# Side-chain replacements in a nanobody modelled against Cse2

A helical leucine stood out at the binding site on the target, the CRISPR-associated protein Cse2 from Thalassospira: two adjacent tyrosines of the starting nanobody packed against it, and one also hydrogen-bonded to its backbone. All structures and binding effects described here were computed, not measured.

Target sequence: MTLTDIIPKLASHLGGLPLGDLAELRRQQVKGPGAPAFWRLASQYGFLHQPVEPWVAITKIMAILTPRAAQGDAGSLHSRSYPLGRALCDGGQSGWVSGANAMPVFSEARLARLIALPFNRRAEGLERAVRMIANKRDKNIGIDCFDIANLLLSDDPSHIQKLSKAYYGRLDAATNPKGN

Starting nanobody: QVQLVESGGGLVQAGDSLRLSCAASGRTSYYYVMGWFRQALGKEREFVAVIEWYGGSTYYTDSVKGRFTISRDNAKNTVYLQMNSLKPEDTAVYYCARDLDFDTKTRRLPGDNVYWGQGTQVTVSS

Here is the predicted structure of the unmutated complex.
């Protein structure tokens, strides 16, 4: 299985996990050895032989974003149409207030600090970022979980650039609606 | 960034074998794929073979299954394509590629930053 296969299946499965298992994934240390729930997912979804550190971080961050309450009627956790950078700006909220004074949920100063982190600190920074939006996001609005995986698996600058482009694209659309 | 250098192409007769090599330099990631695509004259570039670097999973287009084998050497950061029982239909420019992922359903490299080699000509005469 490649990432194209793993990430959507993982996102779908997390939405159906028992709350104890989901909480266990959320409590993992991003550089830790992986909780029992992590190893069960790794075995089931084909990343048992992949590097442990990035996959522990991926599963933790996706679990933080996974709603705990509305399992059956929620939209997909994963949506290719909603970049992570957009969600950092608008919080993944259908009701996010726009206009000339739009205020990003994840501030520009916080984004600048995140994108400046060295690759080996990115997991900690990304965890903090997603915790700021997790309780605010509309559970029916998915987030592109490939953006999460790509940021944690690769130091290619294009993944950071995509994050910024989506964030500022959303902010610009909110403050300059005629240009849309 | 990532640079890819292919070698091993040439002119051979039907039934012969060739081994293509592609040496990569530049960035290293926790996860990526490398592979081979080919473009015959007047046709679109098509998927031939891909290997998932750390997992070792391999994927082949149907027309080369059982004849071609993709492999890698981690120490040399090099991917190989062993092409056996070559046919005139295998005549093409063969491109090495690297991406973060491979979409097994569309048989495409889905990344925004796919890296391509310059290509090496393989010509199979009857």
């Amino acid at each position: 299985m490649t990432l194209t296969d793993i990430i959507p299946k993982l996102a779908s499965h997390l939405g159906g996990l028992p709350l104890g298992d989901l909480a266990e994934l959320r409590r993992q240390q991003v550089k830790g050895p992986g909780a029992p729930a992590f190893w069960r997912l790794a075995s089931q979804y084909g990343f048992l032989h992949q590097p442990v550190e990035p996959w522990v971080a991926i599963t933790k961050i996706m679990a933080i974003l996974t709603p705990r309450a509305a399992q059956g009627d929620a939209g997909s956790l994963h949506s290719r149409s909603y970049p992570l950078g957009r969600a950092l700006c608008d919080g993944g909220q259908s009701g996010w207030v726009s206009g000339a004074n739009a205020m990003p949920v994840f501030s520009e100063a916080r984004l600048a600090r995140l994108i400046a982190l060295p690759f080996n600190r990115r997991a900690e920074g990304l965890e903090r970022a997603v915790r700021m939006i997790a309780n605010k996001r509309d559970k029916n609005i998915g987030i592109d979980c490939f953006d999460i995986a790509n940021l944690l698996l690769s130091d290619d600058p294009s993944h950071i650039q995509k994050l910024s482009k989506a964030y500022y694209g959303r902010l610009d659309a909110a403050t300059n609606p005629k240009g849309n | 960034q990532v640079q890819l250098v292919e070698s091993g192409g040439g002119l051979v007769q039907a039934g012969d074998s060739l081994r293509l090599s592609c040496a990569a330099s530049g960035r290293t990631s926790y996860y990526y794929v490398m592979g081979w695509f080919r473009q015959a004259l007047g046709k679109e570039r098509e998927f031939v073979a891909v290997i998932e670097w750390y997992g070792g999973s391999t994927y082949y287009t149907d027309s080369v299954k059982g004849r071609f084998t993709i492999s890698r050497d981690n120490a040399k950061n090099t991917v190989y394509l062993q092409m056996n029982s070559l046919k005139p239909e295998d005549t093409a420019v063969y491109y090495c590629a690297r991406d973060l992922d491979f979409d097994t359903k569309t048989r495409r490299l889905p990344g925004d930053n796919v890296y391509w080699g310059q290509g090496t000509q393989v010509t199979v005469s009857s």

Residues are numbered sequentially along each chain, not by an antibody scheme. Every replacement was in the nanobody, and each variant was built from and compared with the baseline, the best design up to that point.

(1) Y30V/Y31K replaced both of those CDR1 tyrosines. Y30 had packed against target P51, P54, F119 and L153, the leucine in question, while Y31 contacted target L3, Q50 and L153 and hydrogen-bonded to the L3 backbone. The pair was predicted to be damaging. No reliable binding pose emerged, possibly because valine and lysine could not cover this largely nonpolar surface as two rings had.

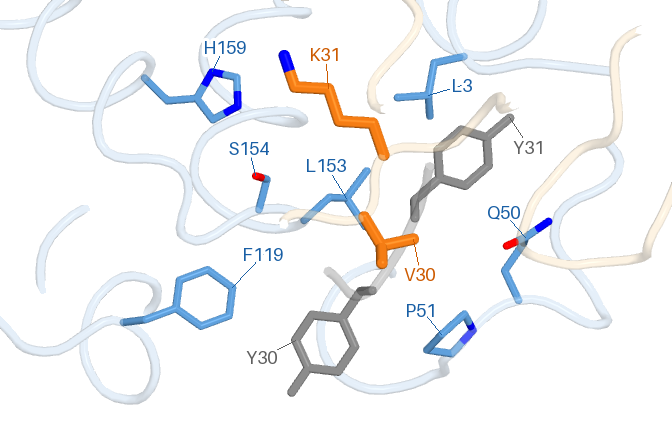
Y30V/Y31K overlaid on the baseline pose near target L3, P51 and L153, with old side chains in gray, new ones in orange and target residues in blue. Throughout, dashed lines are the polar contacts of just the one model drawn; a bond that most other predictions lack is treated as absent in the text.

(2) E52L replaced a CDR2 glutamate that only grazed target M1, T2 and Q50. It was predicted to be damaging, and the nanobody could not be placed with confidence. Such faint contacts do not explain the result, although leucine may be poorly suited to these polar neighbours.

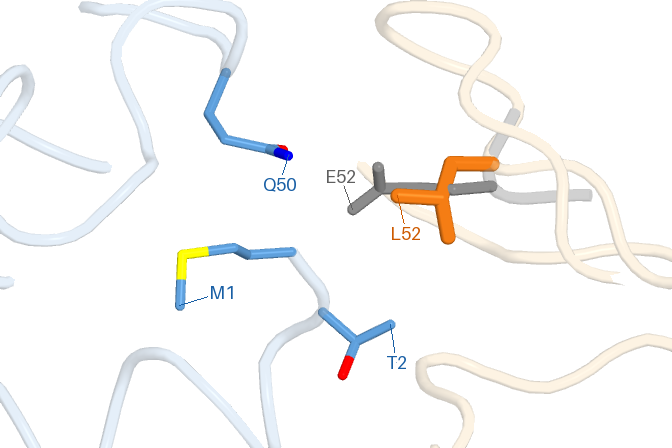
E52L beside target M1, T2 and Q50.

(3) Y30L/D101E changed the tyrosine lying on target P51, P54, F119 and L153, and a CDR3 aspartate hydrogen-bonded to target L3 and T4. The combination was predicted to be advantageous and became the baseline. L30 kept the tyrosine's contacts except target P51. E101 formed a salt bridge with target R80, a hydrogen bond to N150 and packing against F146, while nanobody T104 settled against target T2 and D5. The longer acid plausibly reached partners that aspartate could not, but neither replacement was tested alone.

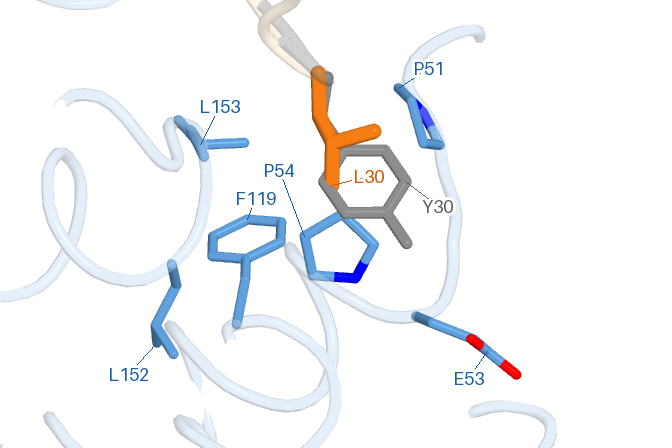
Y30L among target P51, P54, F119 and L153.

(4) S29D altered a CDR1 serine that by now made only marginal contact with target L153 and S154. This replacement was predicted to be strongly advantageous and was carried forward. D29 packed against target S154 and hydrogen-bonded to it, and the salt bridge of nanobody R27 moved from target D155 to D156. A carboxylate is a good hydrogen-bond acceptor and may have anchored the loop more firmly, despite the acidic target residues nearby.

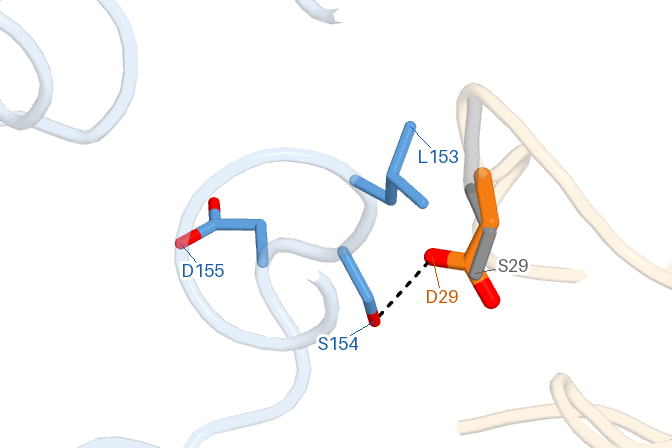
S29D next to target L153, S154 and D155.

(5) L30Y/Y31R changed the leucine resting on target P54, F119 and L153, and the tyrosine contacting target T2, L3, Q50, W55 and L153. The variant was predicted to be severely damaging and yielded no dependable pose. Tyrosine had been accommodated at position 30 in the starting design, so a charged arginine among the nonpolar neighbours of position 31 was the likelier cause.

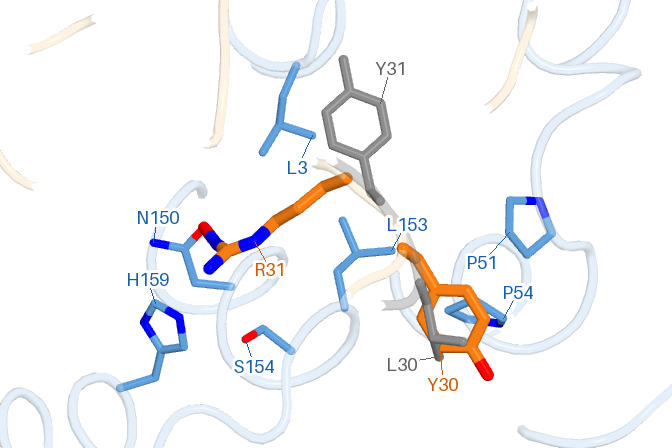
L30Y/Y31R with target L3, P51, P54 and L153.

(6) G55A/D103Y enlarged a CDR2 glycine that brushed target H49 and Q50 and a CDR3 aspartate packed against target T4. Together they were predicted to be highly damaging. With no trustworthy model of the complex, the cause remained open: alanine may have strained a turn that needed glycine, or tyrosine may have crowded the target's N-terminal segment.

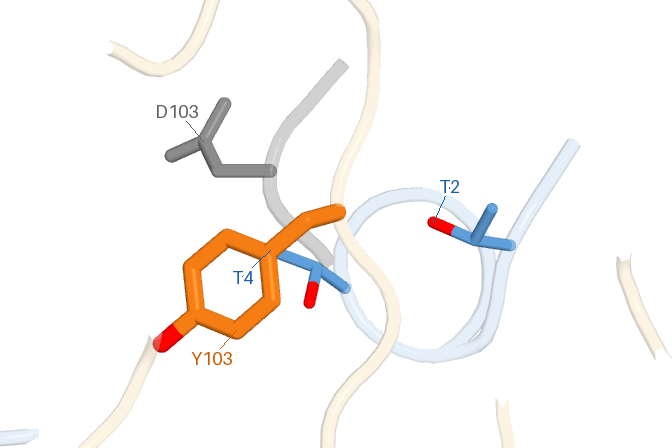
D103Y overlaid on the baseline pose beside target T2 and T4.

(7) D99S/L109F involved two CDR3 residues, neither in consistent contact with the target. The pair was predicted to be advantageous, and both replacements entered the baseline. The new side chains made no persistent target contact either, and nanobody D103 lost its packing against target T4. The contacts do not account for the gain; an indirect effect on the shape of CDR3 is one possibility.

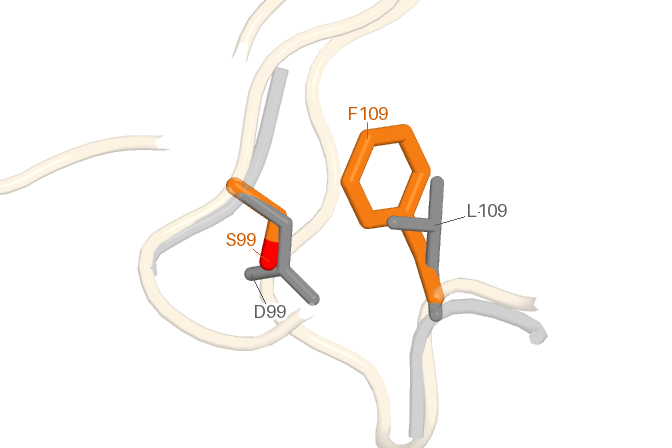
D99S/L109F, with no target residue near enough to be drawn.

(8) Y31W/L100S replaced the tyrosine set among target L3, Q50, W55 and L153, along with a CDR3 leucine lying against target N150 and S154. The predicted effect was strongly damaging, and no convincing pose was found. Tryptophan lacks the hydroxyl available for bonding to the target L3 backbone, and serine offers much less packing surface than leucine, so either could have contributed.

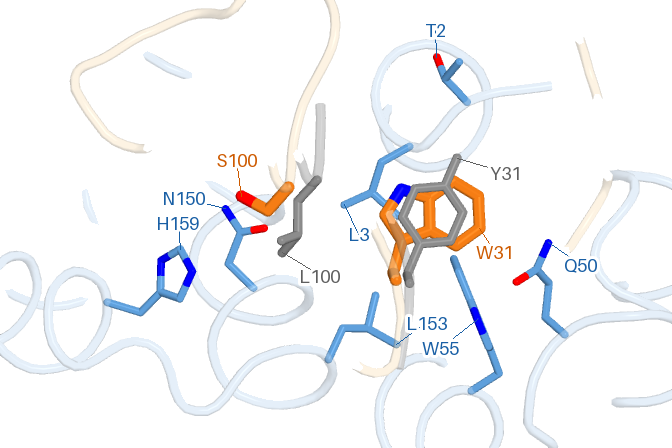
Y31W/L100S near target L3, Q50, W55, N150 and L153.

(9) R27L/Y54G removed the CDR1 arginine that packed against target D155 and D156 and formed a salt bridge with the latter, plus a CDR2 ring resting on target P51. This variant was predicted to be damaging. L27 had no stable target contact and G54 only skimmed target H49 and Q50, although nanobody Y115 gained packing against target D156. Loss of the charge pair, the ring-on-proline contact or both probably outweighed that gain.

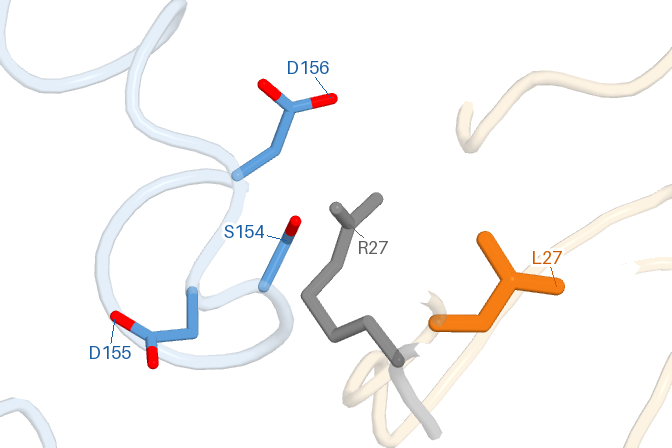
R27L beside target S154, D155 and D156.

(10) E52Y/Y54I changed two CDR2 residues, the glutamate now hydrogen-bonded to target Q50 and the tyrosine on target P51. These replacements were predicted to be severely damaging, leaving the binding pose uncertain. Taken with variant 2, this suggested that position 52 suited a flexible polar side chain better than a hydrophobic or aromatic one, though the isoleucine may have shared responsibility.

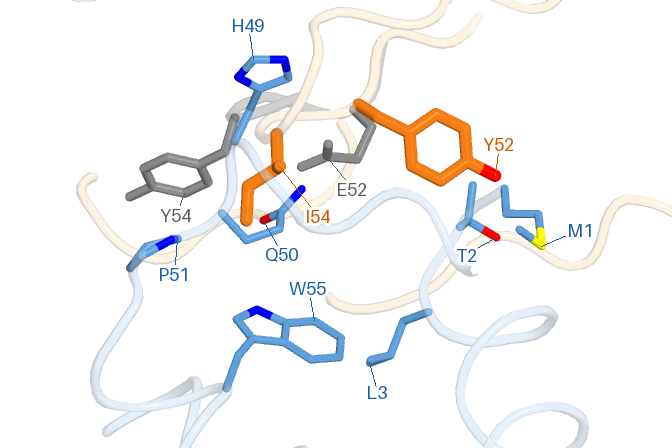
E52Y/Y54I overlaid on the baseline pose near target M1, T2, Q50 and P51.

(11) Y59S/F102Y addressed the target's N-terminus. In CDR2, Y59 had hydrogen-bonded to the backbone of target M1 and packed against T2; in CDR3, the F102 backbone had bonded to target T2 and T4. The combination was predicted to be highly damaging. Y102 preserved the backbone bonds, but S59 made no lasting contact, and nanobody T104 lost its packing against target T2. Serine was probably too short to reach the terminus, although a cost from Y102 could not be excluded.

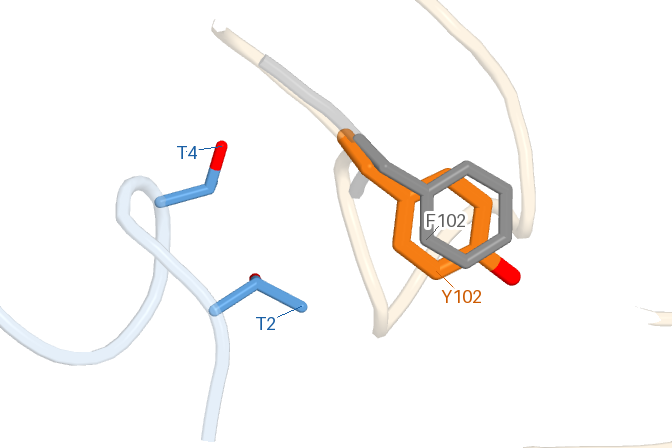
F102Y alongside target T2 and T4.

(12) Y59N/L100F replaced the same tyrosine at target M1 and T2, together with the leucine on target N150 and S154. It was predicted to be strongly damaging. F100 extended its packing to target L3 and L153, whereas N59 disengaged. Nanobody E101 also lost its hydrogen bond to target N150, and nanobody R27 its packing against target D155. The result again suggested a need for tyrosine at position 59, though the larger ring at 100 may also have displaced its neighbours.

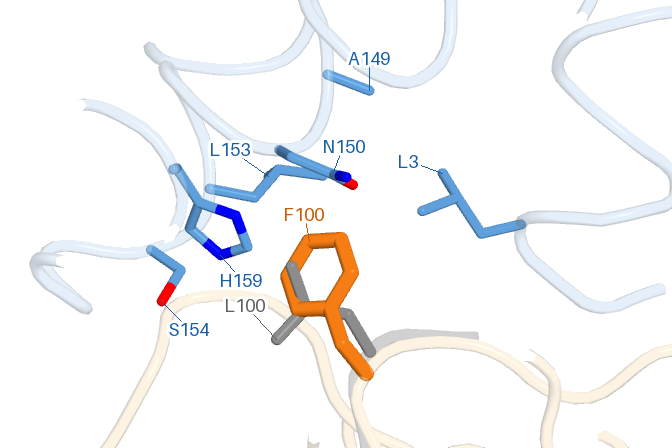
L100F among target L3, N150, L153 and S154.

(13) Y115H exchanged a CDR3 tyrosine that hydrogen-bonded to target D156. The replacement was predicted to be tolerated, with essentially no change, and the baseline kept its tyrosine. The shorter histidine scarcely reached target D156, implying that this hydrogen bond contributed little.

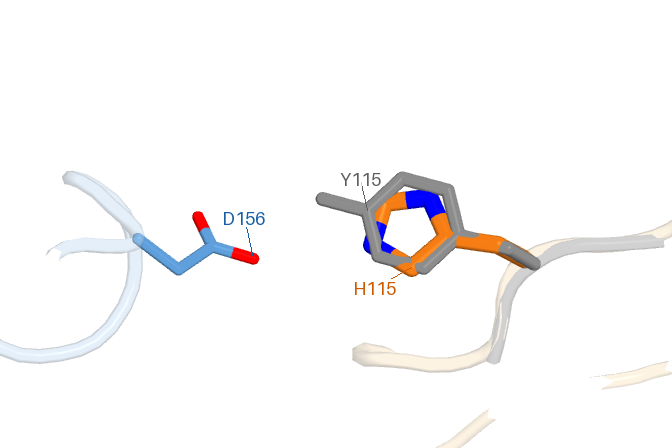
Y115H next to target D156.

(14) R27N/Y31W changed the arginine at target D155 and D156 and the tyrosine bonded to the target L3 backbone. A severely damaging effect was predicted. N27 held no consistent contact. W31 packed against target I6, Q50, W55 and L153 but lost both packing and hydrogen bonding with L3. Elsewhere, nanobody D103 regained contact with target T4, and nanobody T104 lost its packing on target T2. Tryptophan could therefore fit in the model, but its bulk apparently did not compensate for the missing hydrogen bond and salt bridge.

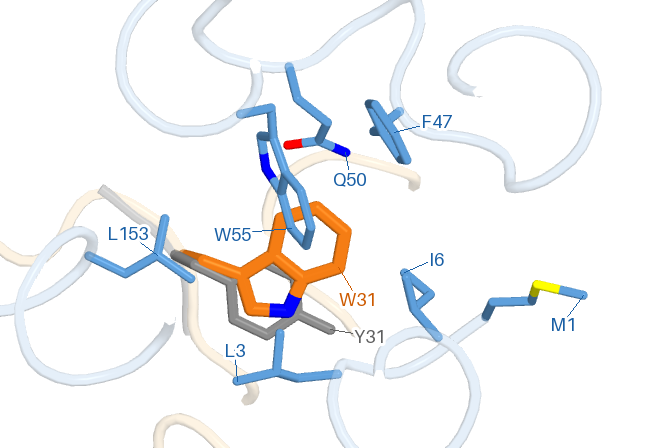
Y31W surrounded by target L3, I6, Q50, W55 and L153.

(15) D29Y/L30F put aromatic rings in place of the aspartate bonded to target S154 and the leucine on target P54, F119 and L153. The pair was predicted to be highly damaging, and the complex could not be modelled reliably. Because position 30 had earlier held a ring, and aspartate at 29 had helped on its own, D29Y was the more probable cause.

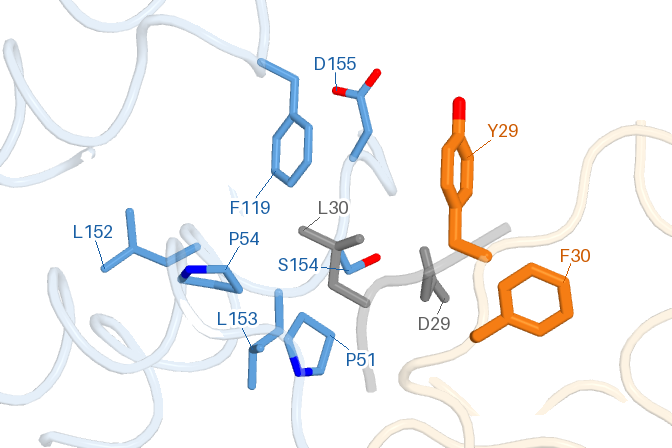
D29Y/L30F overlaid on the baseline pose near target P54, F119, L153 and S154.

The best design overall was variant 7, which carried S29D/Y30L/D99S/D101E/L109F and was predicted to bind far better than the starting nanobody.

Final sequence: QVQLVESGGGLVQAGDSLRLSCAASGRTDLYYVMGWFRQALGKEREFVAVIEWYGGSTYYTDSVKGRFTISRDNAKNTVYLQMNSLKPEDTAVYYCARSLEFDTKTRRFPGDNVYWGQGTQVTVSS

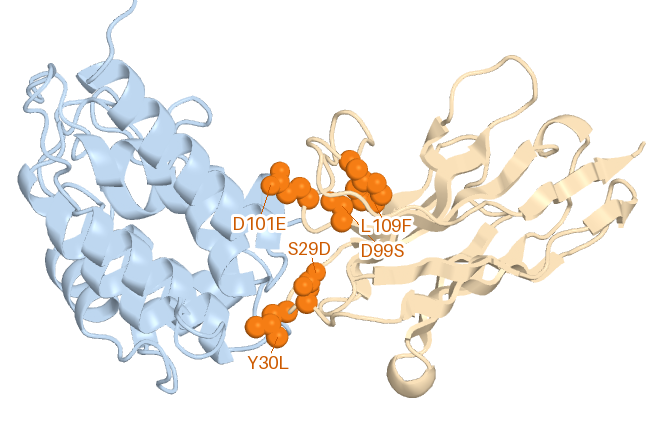
The final complex, with the target in pale blue, the nanobody in pale orange and the side chains of S29D/Y30L/D99S/D101E/L109F as orange spheres.

The predictions favoured a binder that engaged both the target's N-terminus and its N150 to D156 stretch. In CDR1, this meant arginine at 27 for target D156, aspartate at 29 for target S154, a hydrophobic residue such as leucine at 30 for target P54, F119 and L153, and tyrosine at 31 to combine packing with a bond to the target L3 backbone. In CDR2, the preferred residues were glutamate at 52 for target Q50 and tyrosines at 54 and 59 for target P51 and the N-terminus. In CDR3, they were leucine at 100 and a glutamate at 101 long enough to reach target R80, with S99 and F109 as a pair perhaps helping indirectly. Position 115 accepted histidine. Among the gains, only that of D29 was isolated.

The predictions argued against leucine at 52 and, on the less certain evidence of paired replacements, against basic residues or tryptophan at 31, small polar residues at 59, loss of the charge at 27 and aromatic bulk at 29 or 52.